# Reshaping a minibinder against a tyrosine recombinase

The target is a tyrosine-type recombinase/integrase from a Herpetosiphonaceae bacterium, possibly a single domain of it. The site spans several helices and loops, mixing apolar patches with charged side chains, many of them arginines.

Target sequence: MRQRGWWREKEPFVPQISTSIPRSMPRLGFSQAHAAAIVANLTGEVQLAARLALSSGLRVNELARLRIEVDFENKTIKIVGSNAKGGRQRIVTRLLDPTVLDDVPRDRNYVFTNPGNFARVAQRQVAAARDAAGISAGTGLGMHAFRATYAEQFLRRAITTDGLTEAAARRALTLQLGHFSVDVTYRYCPKIT

The starting binder has 63 residues in three helices: MTIEEAFEYFKDNFKMGVIDLEDVEFMIENLESDIKKKGLGEEHKISLQFLKAFAEWVKRQLQ

Folding the sequences together gives this model.
């Protein structure tokens, strides 16, 4: 059963903006190549956060408040209800690059310092790294855009490397992202290949 | 692509939980900063107008 609820248009809305068409479809995610270039231009905690986002699909606010839910032995991350959007717990059981956990600190309560402000810092630093890599400003994409990058890479690997059918790969991705419906995977990645 | 098609794309992604108001607000902040700092042109200013209109629509849905 879907949990998004039925959106009712509260009133007709006609945007009062220029009739000019954006040069391209407004993107909600970085390409694989752009994400790699951005990470190469990051340092410190924000680089680790970007690598975690690319490996796990965690949302920026889930990363900012990430606590001792990391299971280093089994290479999993549990998102508990208090940190989950909509209160839904999940376990991220398939990190695309589990070696990212080698750099996660194990001796403190939160993975990142200043958890109350980290999301804002990460968004700004990713935008700066995007600029440093020579990537177009586009629609102002930042740290939040790595989740779509993760989703696309997950599906490609699941199908081309692990031999899953597309249907099975999308079901697996749905579980990793904590969605109720596979339909959301089509928003991240409408077509594979 | 038309402005209407782009707006429907964003609305669908909001309804599906792919993007939320906080994400859009960060995109607006980033784009405003980039435009001012780098002197980006009309295309980016139009994108900013678009994002602000979308954020307004989202806020109406949350009331």
């Amino acid at each position: 059963m879907r949990q998004r609820g039925w959106w009712r248009e509260k009133e007709p809305f006609v945007p009062q903006i220029s009739t000019s068409i954006p040069r391209s479809m407004p993107r909600l995610g970085f390409s694989q190549a752009h994400a790699a270039a951005i990470v190469a231009n990051l340092t410190g905690e924000v680089q680790l956060a970007a690598r975690l986002a690319l490996s796990s699909g965690l949302r920026v606010n889930e990363l900012a408040r990430l606590r001792i839910e990391v299971d280093f032995e089994n290479k999993t991350i549990k998102i508990v209800g208090s940190n989950a959007k909509g209160g839904r717990q999940r376990i991220v059981t398939r990190l695309l690059d589990p070696t990212v956990l080698d750099d996660v600190p194990r001796d403190r309560n939160y993975v990142f310092t200043n958890p109350g402000n980290f999301a804002r810092v990460a968004q700004r630093q990713v935008a700066a790294a995007r600029d440093a890599a020579g990537i177009s400003a586009g629609t102002g994409l930042g740290m939040h855009a790595f989740r779509a990058t993760y989703a696309e890479q997950f599906l490609r690997r699941a199908i081309t490397t692990d031999g899953l059918t597309e249907a099975a790969a999308r079901r697996a991705l749905t579980l990793q992202l904590g969605h109720f419906s596979v339909d959301v995977t089509y928003r991240y990645c409408p077509k594979i290949t | 692509m038309t402005i209407e098609e782009a707006f429907e794309y964003f609305k669908d992604n909001f309804k599906m939980g792919v993007i939320d108001l906080e994400d859009v607000e960060f995109m607006i902040e980033n784009l405003e900063s980039d435009i001012k700092k780098k002197g980006l042109g009309e295309e980016h200013k139009i994108s900013l107008q678009f994002l602000k209109a979308f954020a307004e629509w989202v806020k109406r849905q949350l009331q």

All structures and outcomes here are computed predictions rather than measurements, so real binding may differ. Each round applies swaps to the working design, the best one so far. Residues belong to the binder unless assigned to the target.

## Round 1: K11E

Lys11, in helix 1, forms a salt bridge with target Glu9. With its charge reversed, the design is predicted to bind worse. No reliable pose emerges, but repulsion between the two glutamates is a plausible cause.

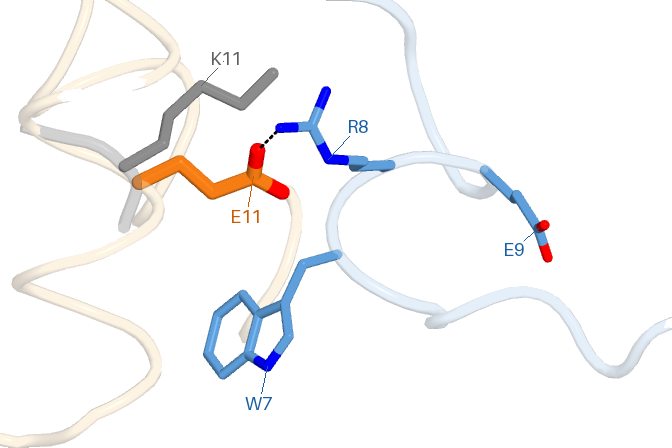
K11E beside target Trp7, Arg8 and Glu9, with the old side chain gray, the new one orange and target residues blue. Dashes in these pictures mark polar contacts in a single prediction; the description keeps to bonds found in a majority of the models.

## Round 2: M1Y/G17E/F26E/R60D

Met1 rests on target Pro26, Gly17 grazes target Arg59, Phe26 lies against target Arg120 and Gln123, and Arg60 meets target Phe13. The modelled interaction gets much weaker. The binder's placement is uncertain, and no single swap can be blamed.

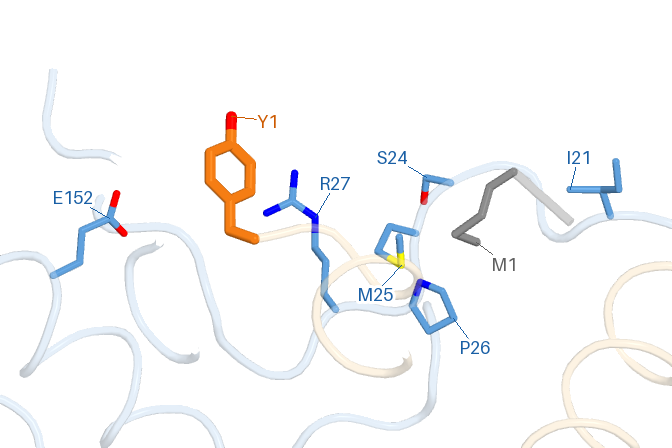
M1Y, overlaid on the earlier pose, near target Ile21, Met25 and Pro26.

## Round 3: K11R/V18I/F26K/N30V

Besides Lys11 and Phe26, this changes loop residue Val18, against target Arg187 and Tyr188, and Asn30, which hydrogen-bonds to the backbone of target Gly140. Predicted binding is far worse, with no dependable pose. Valine's side chain cannot make that hydrogen bond, one possible cost among several.

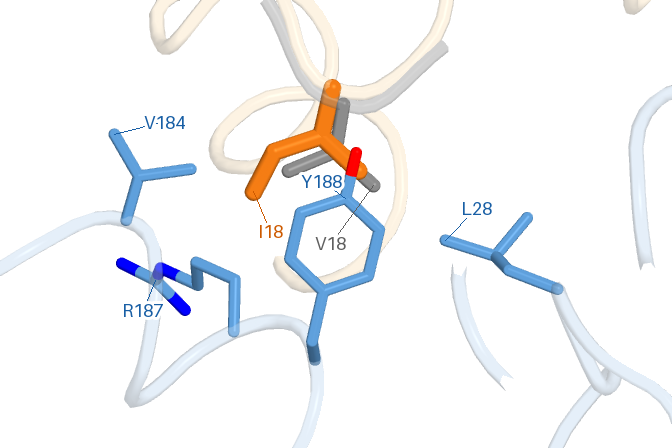
V18I, overlaid on the earlier pose, among target Leu28, Val184, Arg187 and Tyr188.

## Round 4: A6K/G17P/E29Q/F50S

Phe50, in helix 3, leans on target Ile17. Ala6 has no steady partner, while Gly17 and Glu29 brush target Arg59 and Arg124, respectively. The modelled interaction weakens sharply and the pose is unresolved. Losing the apolar ring or stiffening the loop with proline could each contribute.

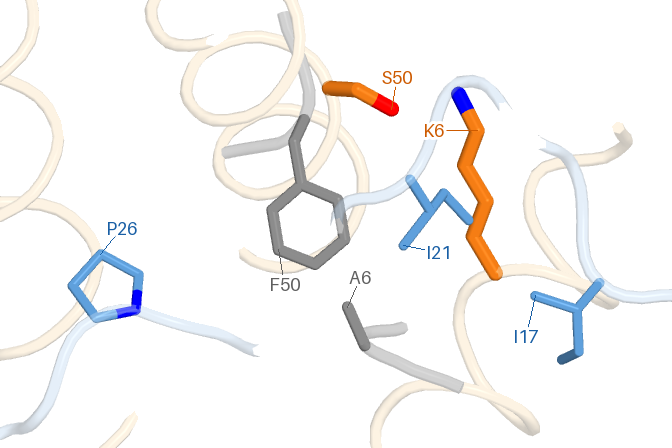
F50S and A6K with target Ile17, Ile21 and Pro26.

## Round 5: F7Y/N13K/V18A/E43A

Phe7 contacts target Phe13 and Pro15, Asn13 and Val18 both touch target Arg187, and Glu43 has no lasting contact. This variant is predicted to bind much worse and cannot be placed reliably. Lysine may repel the arginine, and alanine offers less packing surface than valine.

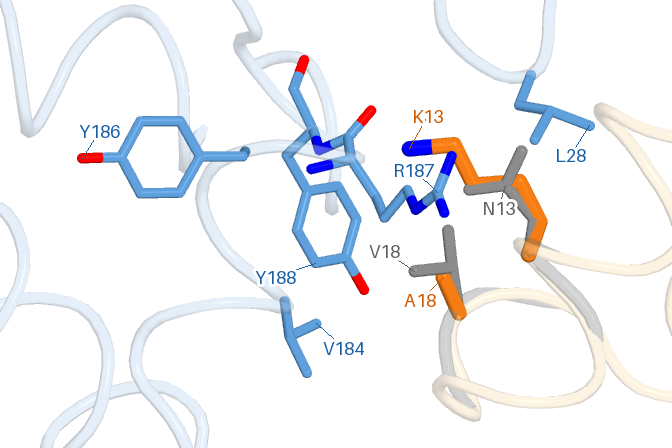
V18A and N13K, overlaid on the earlier pose, near target Leu28, Arg187 and Tyr188.

## Round 6: F50H

Phe50, the partner of target Ile17, now changes alone. The modelled interaction gets weaker, leaving no trustworthy pose. Histidine keeps a ring but adds polarity, which suggests that apolar character matters here.

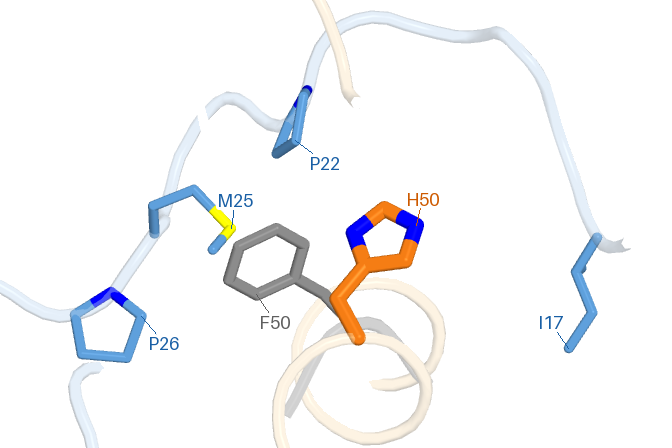
F50H with target Ile17, Pro22, Met25 and Pro26.

## Round 7: D34N

Asp34, in helix 2, pairs with target Arg130 and touches target Ala137, but also sits near the like charge of target Asp131. The amide is predicted to bind far worse, and its placement is unclear. Since the shape hardly changes, the salt bridge probably outweighs any repulsion.

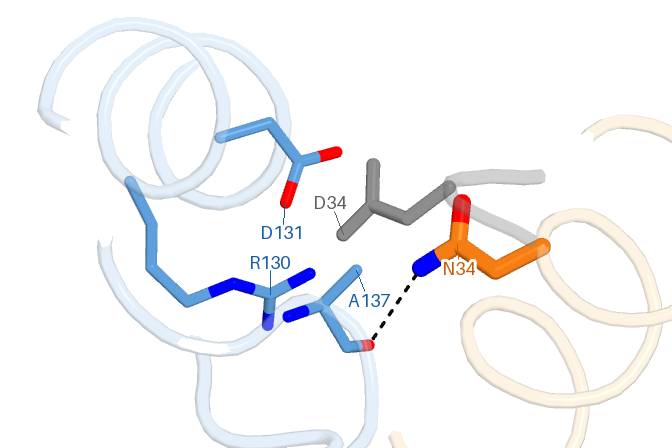
D34N beside target Arg130, Asp131 and Ala137.

## Round 8: M1L/F14E/G17A/E43M

Met1 and Phe14 lie against target Pro26 and Trp7, respectively, while Gly17 and Glu43 make little or no contact. The modelled interaction becomes much weaker. With four swaps and no credible pose, the cause stays open.

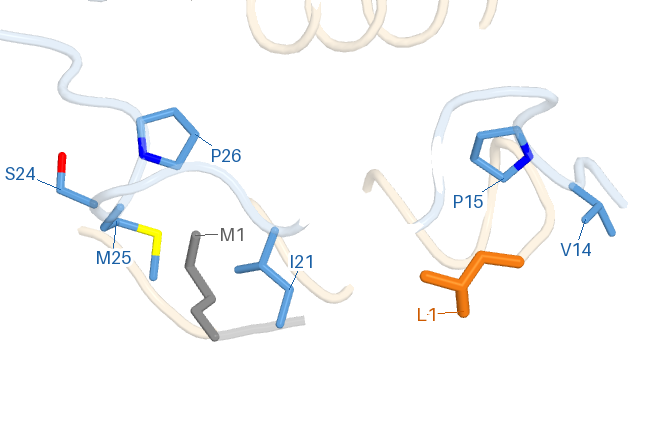
M1L, overlaid on the earlier pose, near target Ile21, Met25 and Pro26.

## Round 9: Y9V

Tyr9, in helix 1, sits against target Leu28. With valine the binder is predicted to bind better, and this becomes the working design.

Val9 only skims target Arg187. Phe10 and Asn13 lose target Leu28, and Leu51 loses target Thr139. These losses do not explain the gain, though removing a bulky ring may let the helix settle differently.

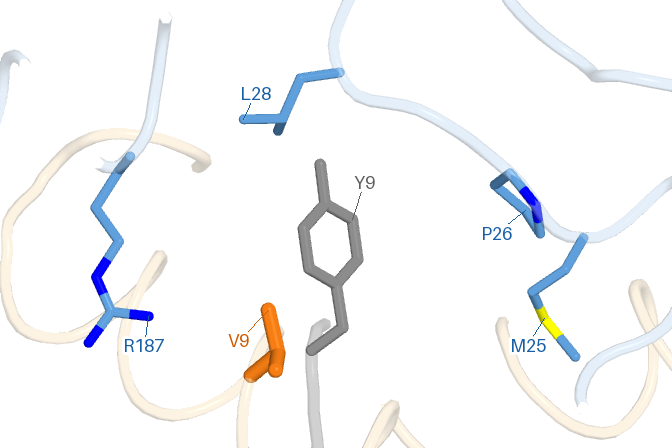
Y9V with target Met25, Pro26, Leu28 and Arg187.

## Round 10: D12E/F14W/F26M/Q49N

Asp12 forms a salt bridge with target Arg187, Phe26 contacts target Arg120 and Gln123, and Gln49 touches target Ile17. Phe14 now lacks a steady partner. The modelled interaction gets much stronger, and all four swaps are kept.

Glu12 touches target Arg187 without the salt bridge, and Met26 retains target Gln123. Trp14 and Asn49 make no stable contacts, and Phe10 leaves target Pro26. Flexible methionine may fit better than a rigid ring, but the contacts offer no clear explanation and no swap is isolated.

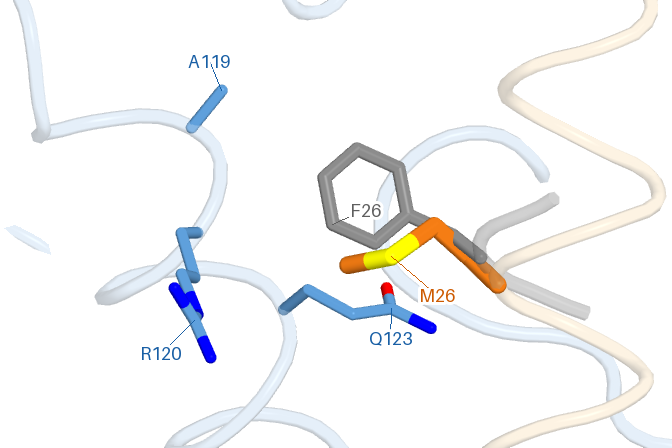
F26M beside target Ala119, Arg120 and Gln123.

## Round 11: S47G

Ser47, in helix 3, lightly touches target Pro22, Met25 and Thr139. Predicted binding is much worse with glycine, which grazes only target Met25. Some contacts appear elsewhere, but Met27 and Leu31 both lose target Thr139. Glycine may loosen the helix and disturb neighbouring packing.

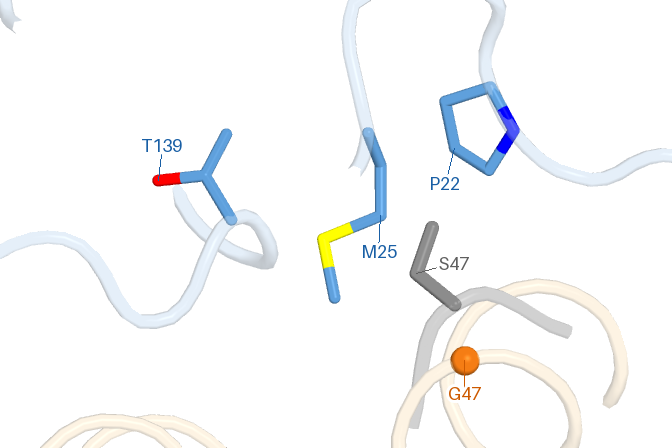
S47G with target Pro22, Met25 and Thr139.

## Round 12: E29W

In the working design, Glu29 of helix 2 makes a salt bridge with target Arg124. The swap leaves the modelled interaction far weaker. Trp29 lies against target Gln123 and Arg124, while Met1 and Phe50 lose target Ile21. New packing, here and elsewhere, apparently cannot repay the lost charge pair and apolar contacts.

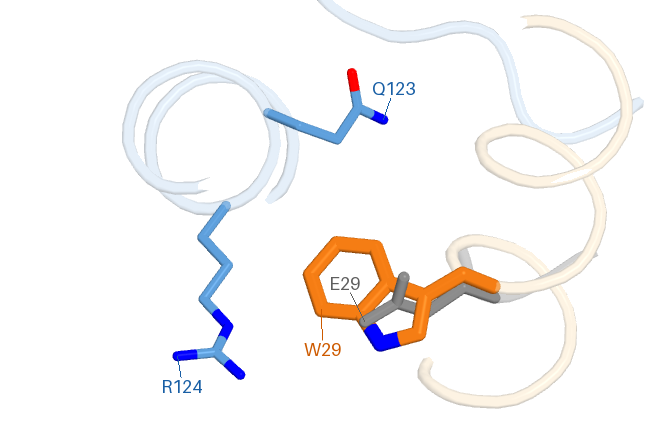
E29W beside target Gln123 and Arg124.

## Round 13: I3M/D20W/M27L/F50M

Ile3 shares a backbone hydrogen bond with target Thr19, and Asp20 brushes target Lys85. Met27 meets target Thr139, Gly140 and His144, while Phe50 covers target Ile21 and Met25. The variant is predicted to bind far worse and has no settled pose. Three swaps stay apolar, so shape may matter, although the bulky Trp20 could equally be responsible.

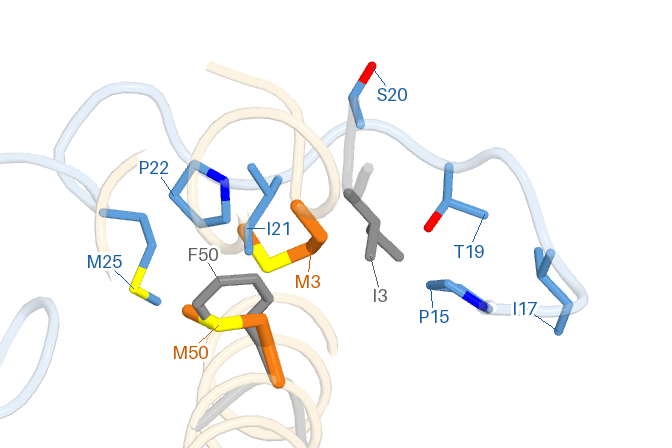
I3M and F50M, overlaid on the earlier pose, near target Thr19, Ile21 and Met25.

## Round 14: E4I/M16Q/V18F/F50I

Met16 contacts target Asp183, Val184 and Arg187, and Val18 nestles among target Leu28, Arg187 and Tyr188. Phe50 still covers target Ile21 and Met25, and Glu4 has no regular partner. The modelled interaction weakens greatly, with no convincing placement. Phenylalanine may overfill valine's space, though glutamine's polarity or the missing ring at 50 could also hurt.

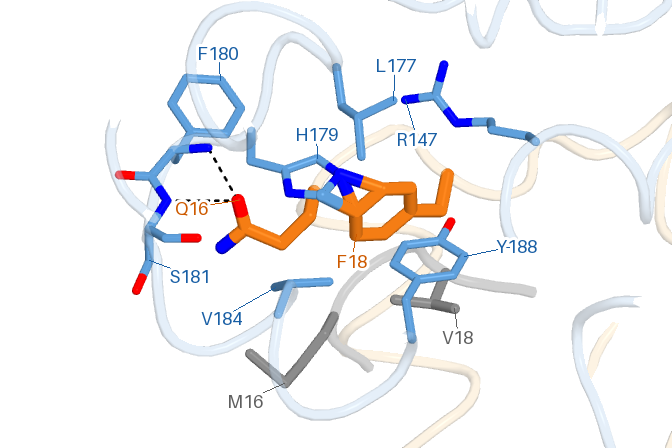
V18F and M16Q with target His179, Val184 and Tyr188.

## Round 15: N13E

Asn13, in helix 1, hydrogen-bonds to target Arg187. Glutamate here is predicted to bind much worse. It does form a salt bridge with that arginine, but the pose shifts: despite some new contacts, Phe10 loses target Met25 and Met27 loses target Thr139. The charge pair seems to come at the expense of the wider fit.

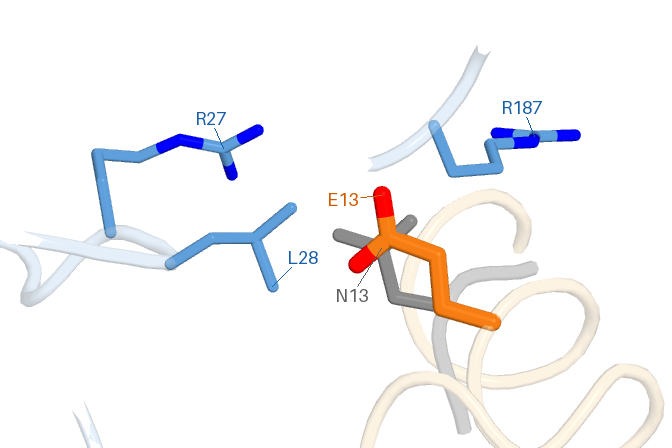
N13E beside target Arg27, Leu28 and Arg187.

## Round 16: K38H

Lys38, in helix 2, forms a salt bridge with target Asp131 while lying near the positive target Arg130. The modelled interaction gets stronger, and the swap joins the working design.

His38 hydrogen-bonds to target Asp131 and rests on target Ala137. Met26 gains target Val60 and His144, and Asn30 gains target Gln123, though a few other contacts lapse. Mostly neutral histidine probably relieves the repulsion while keeping a polar link.

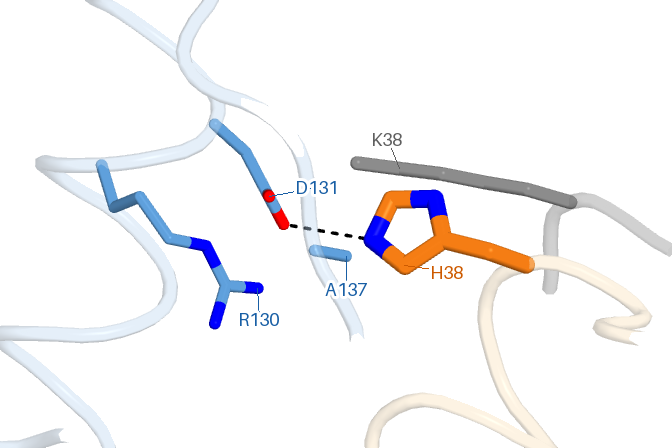
K38H with target Arg130, Asp131 and Ala137.

## Round 17: L31F/D34E/S47P/L51I

Leu31 touches target Gly138, and Asp34 bonds to that residue's backbone while pairing with target Arg130. Ser47 skims target Pro22 and Met25, and Leu51 rests on the latter. Predicted binding is far worse, and the pose is undetermined. Proline may distort helix 3, and larger residues at 31 and 34 may crowd the target's loop.

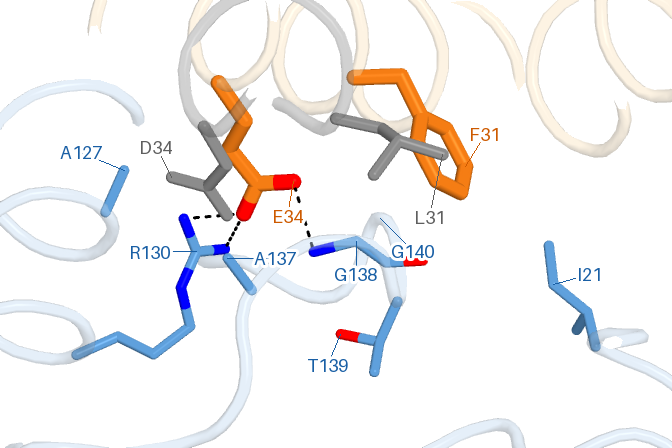
D34E and L31F near target Arg130, Ala137, Gly138 and Thr139.

## The final design

The best design comes from round 16 and carries Y9V/D12E/F14W/F26M/K38H/Q49N. It is predicted to bind far better than the start, with a confidently modelled interface.

Final sequence: MTIEEAFEVFKENWKMGVIDLEDVEMMIENLESDIKKHGLGEEHKISLNFLKAFAEWVKRQLQ

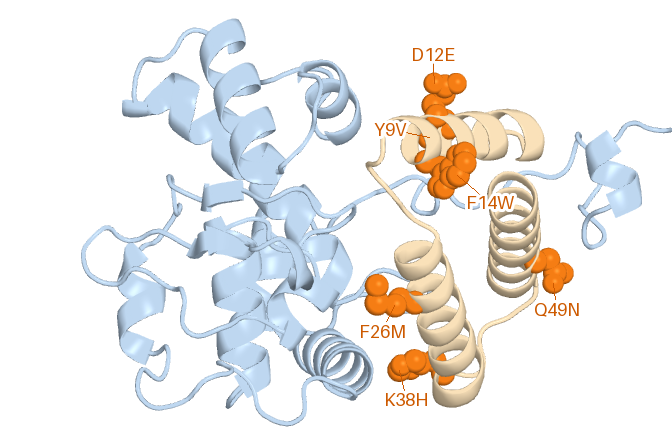
The final complex, with the target pale blue, the binder pale orange and side chains that differ from the start as orange spheres.

## What this target wants

Along helix 2, the predictions favor careful charge matching: aspartate at 34 for target Arg130, histidine over lysine at 38 for target Asp131, and glutamate over tryptophan at 29. Met26 and Met27 pack around target His144, and Asn30 bonds to the backbone of target Gly140, though none of these three is tested alone.

Apolar side chains at 3, 10, 50 and 51 cover the target's loop around Ile21 and Met25, with phenylalanine preferred to histidine at 50. Near target Arg187, the favored arrangement is neutral Asn13 beside apolar Met16 and Val18, with valine rather than tyrosine at 9.

The predictions argue against glutamate at 11 or 13, glycine at 47 and removing the charge at 34. They also favor judging the whole interface, since a new salt bridge or a larger ring can accompany a weaker modelled interaction.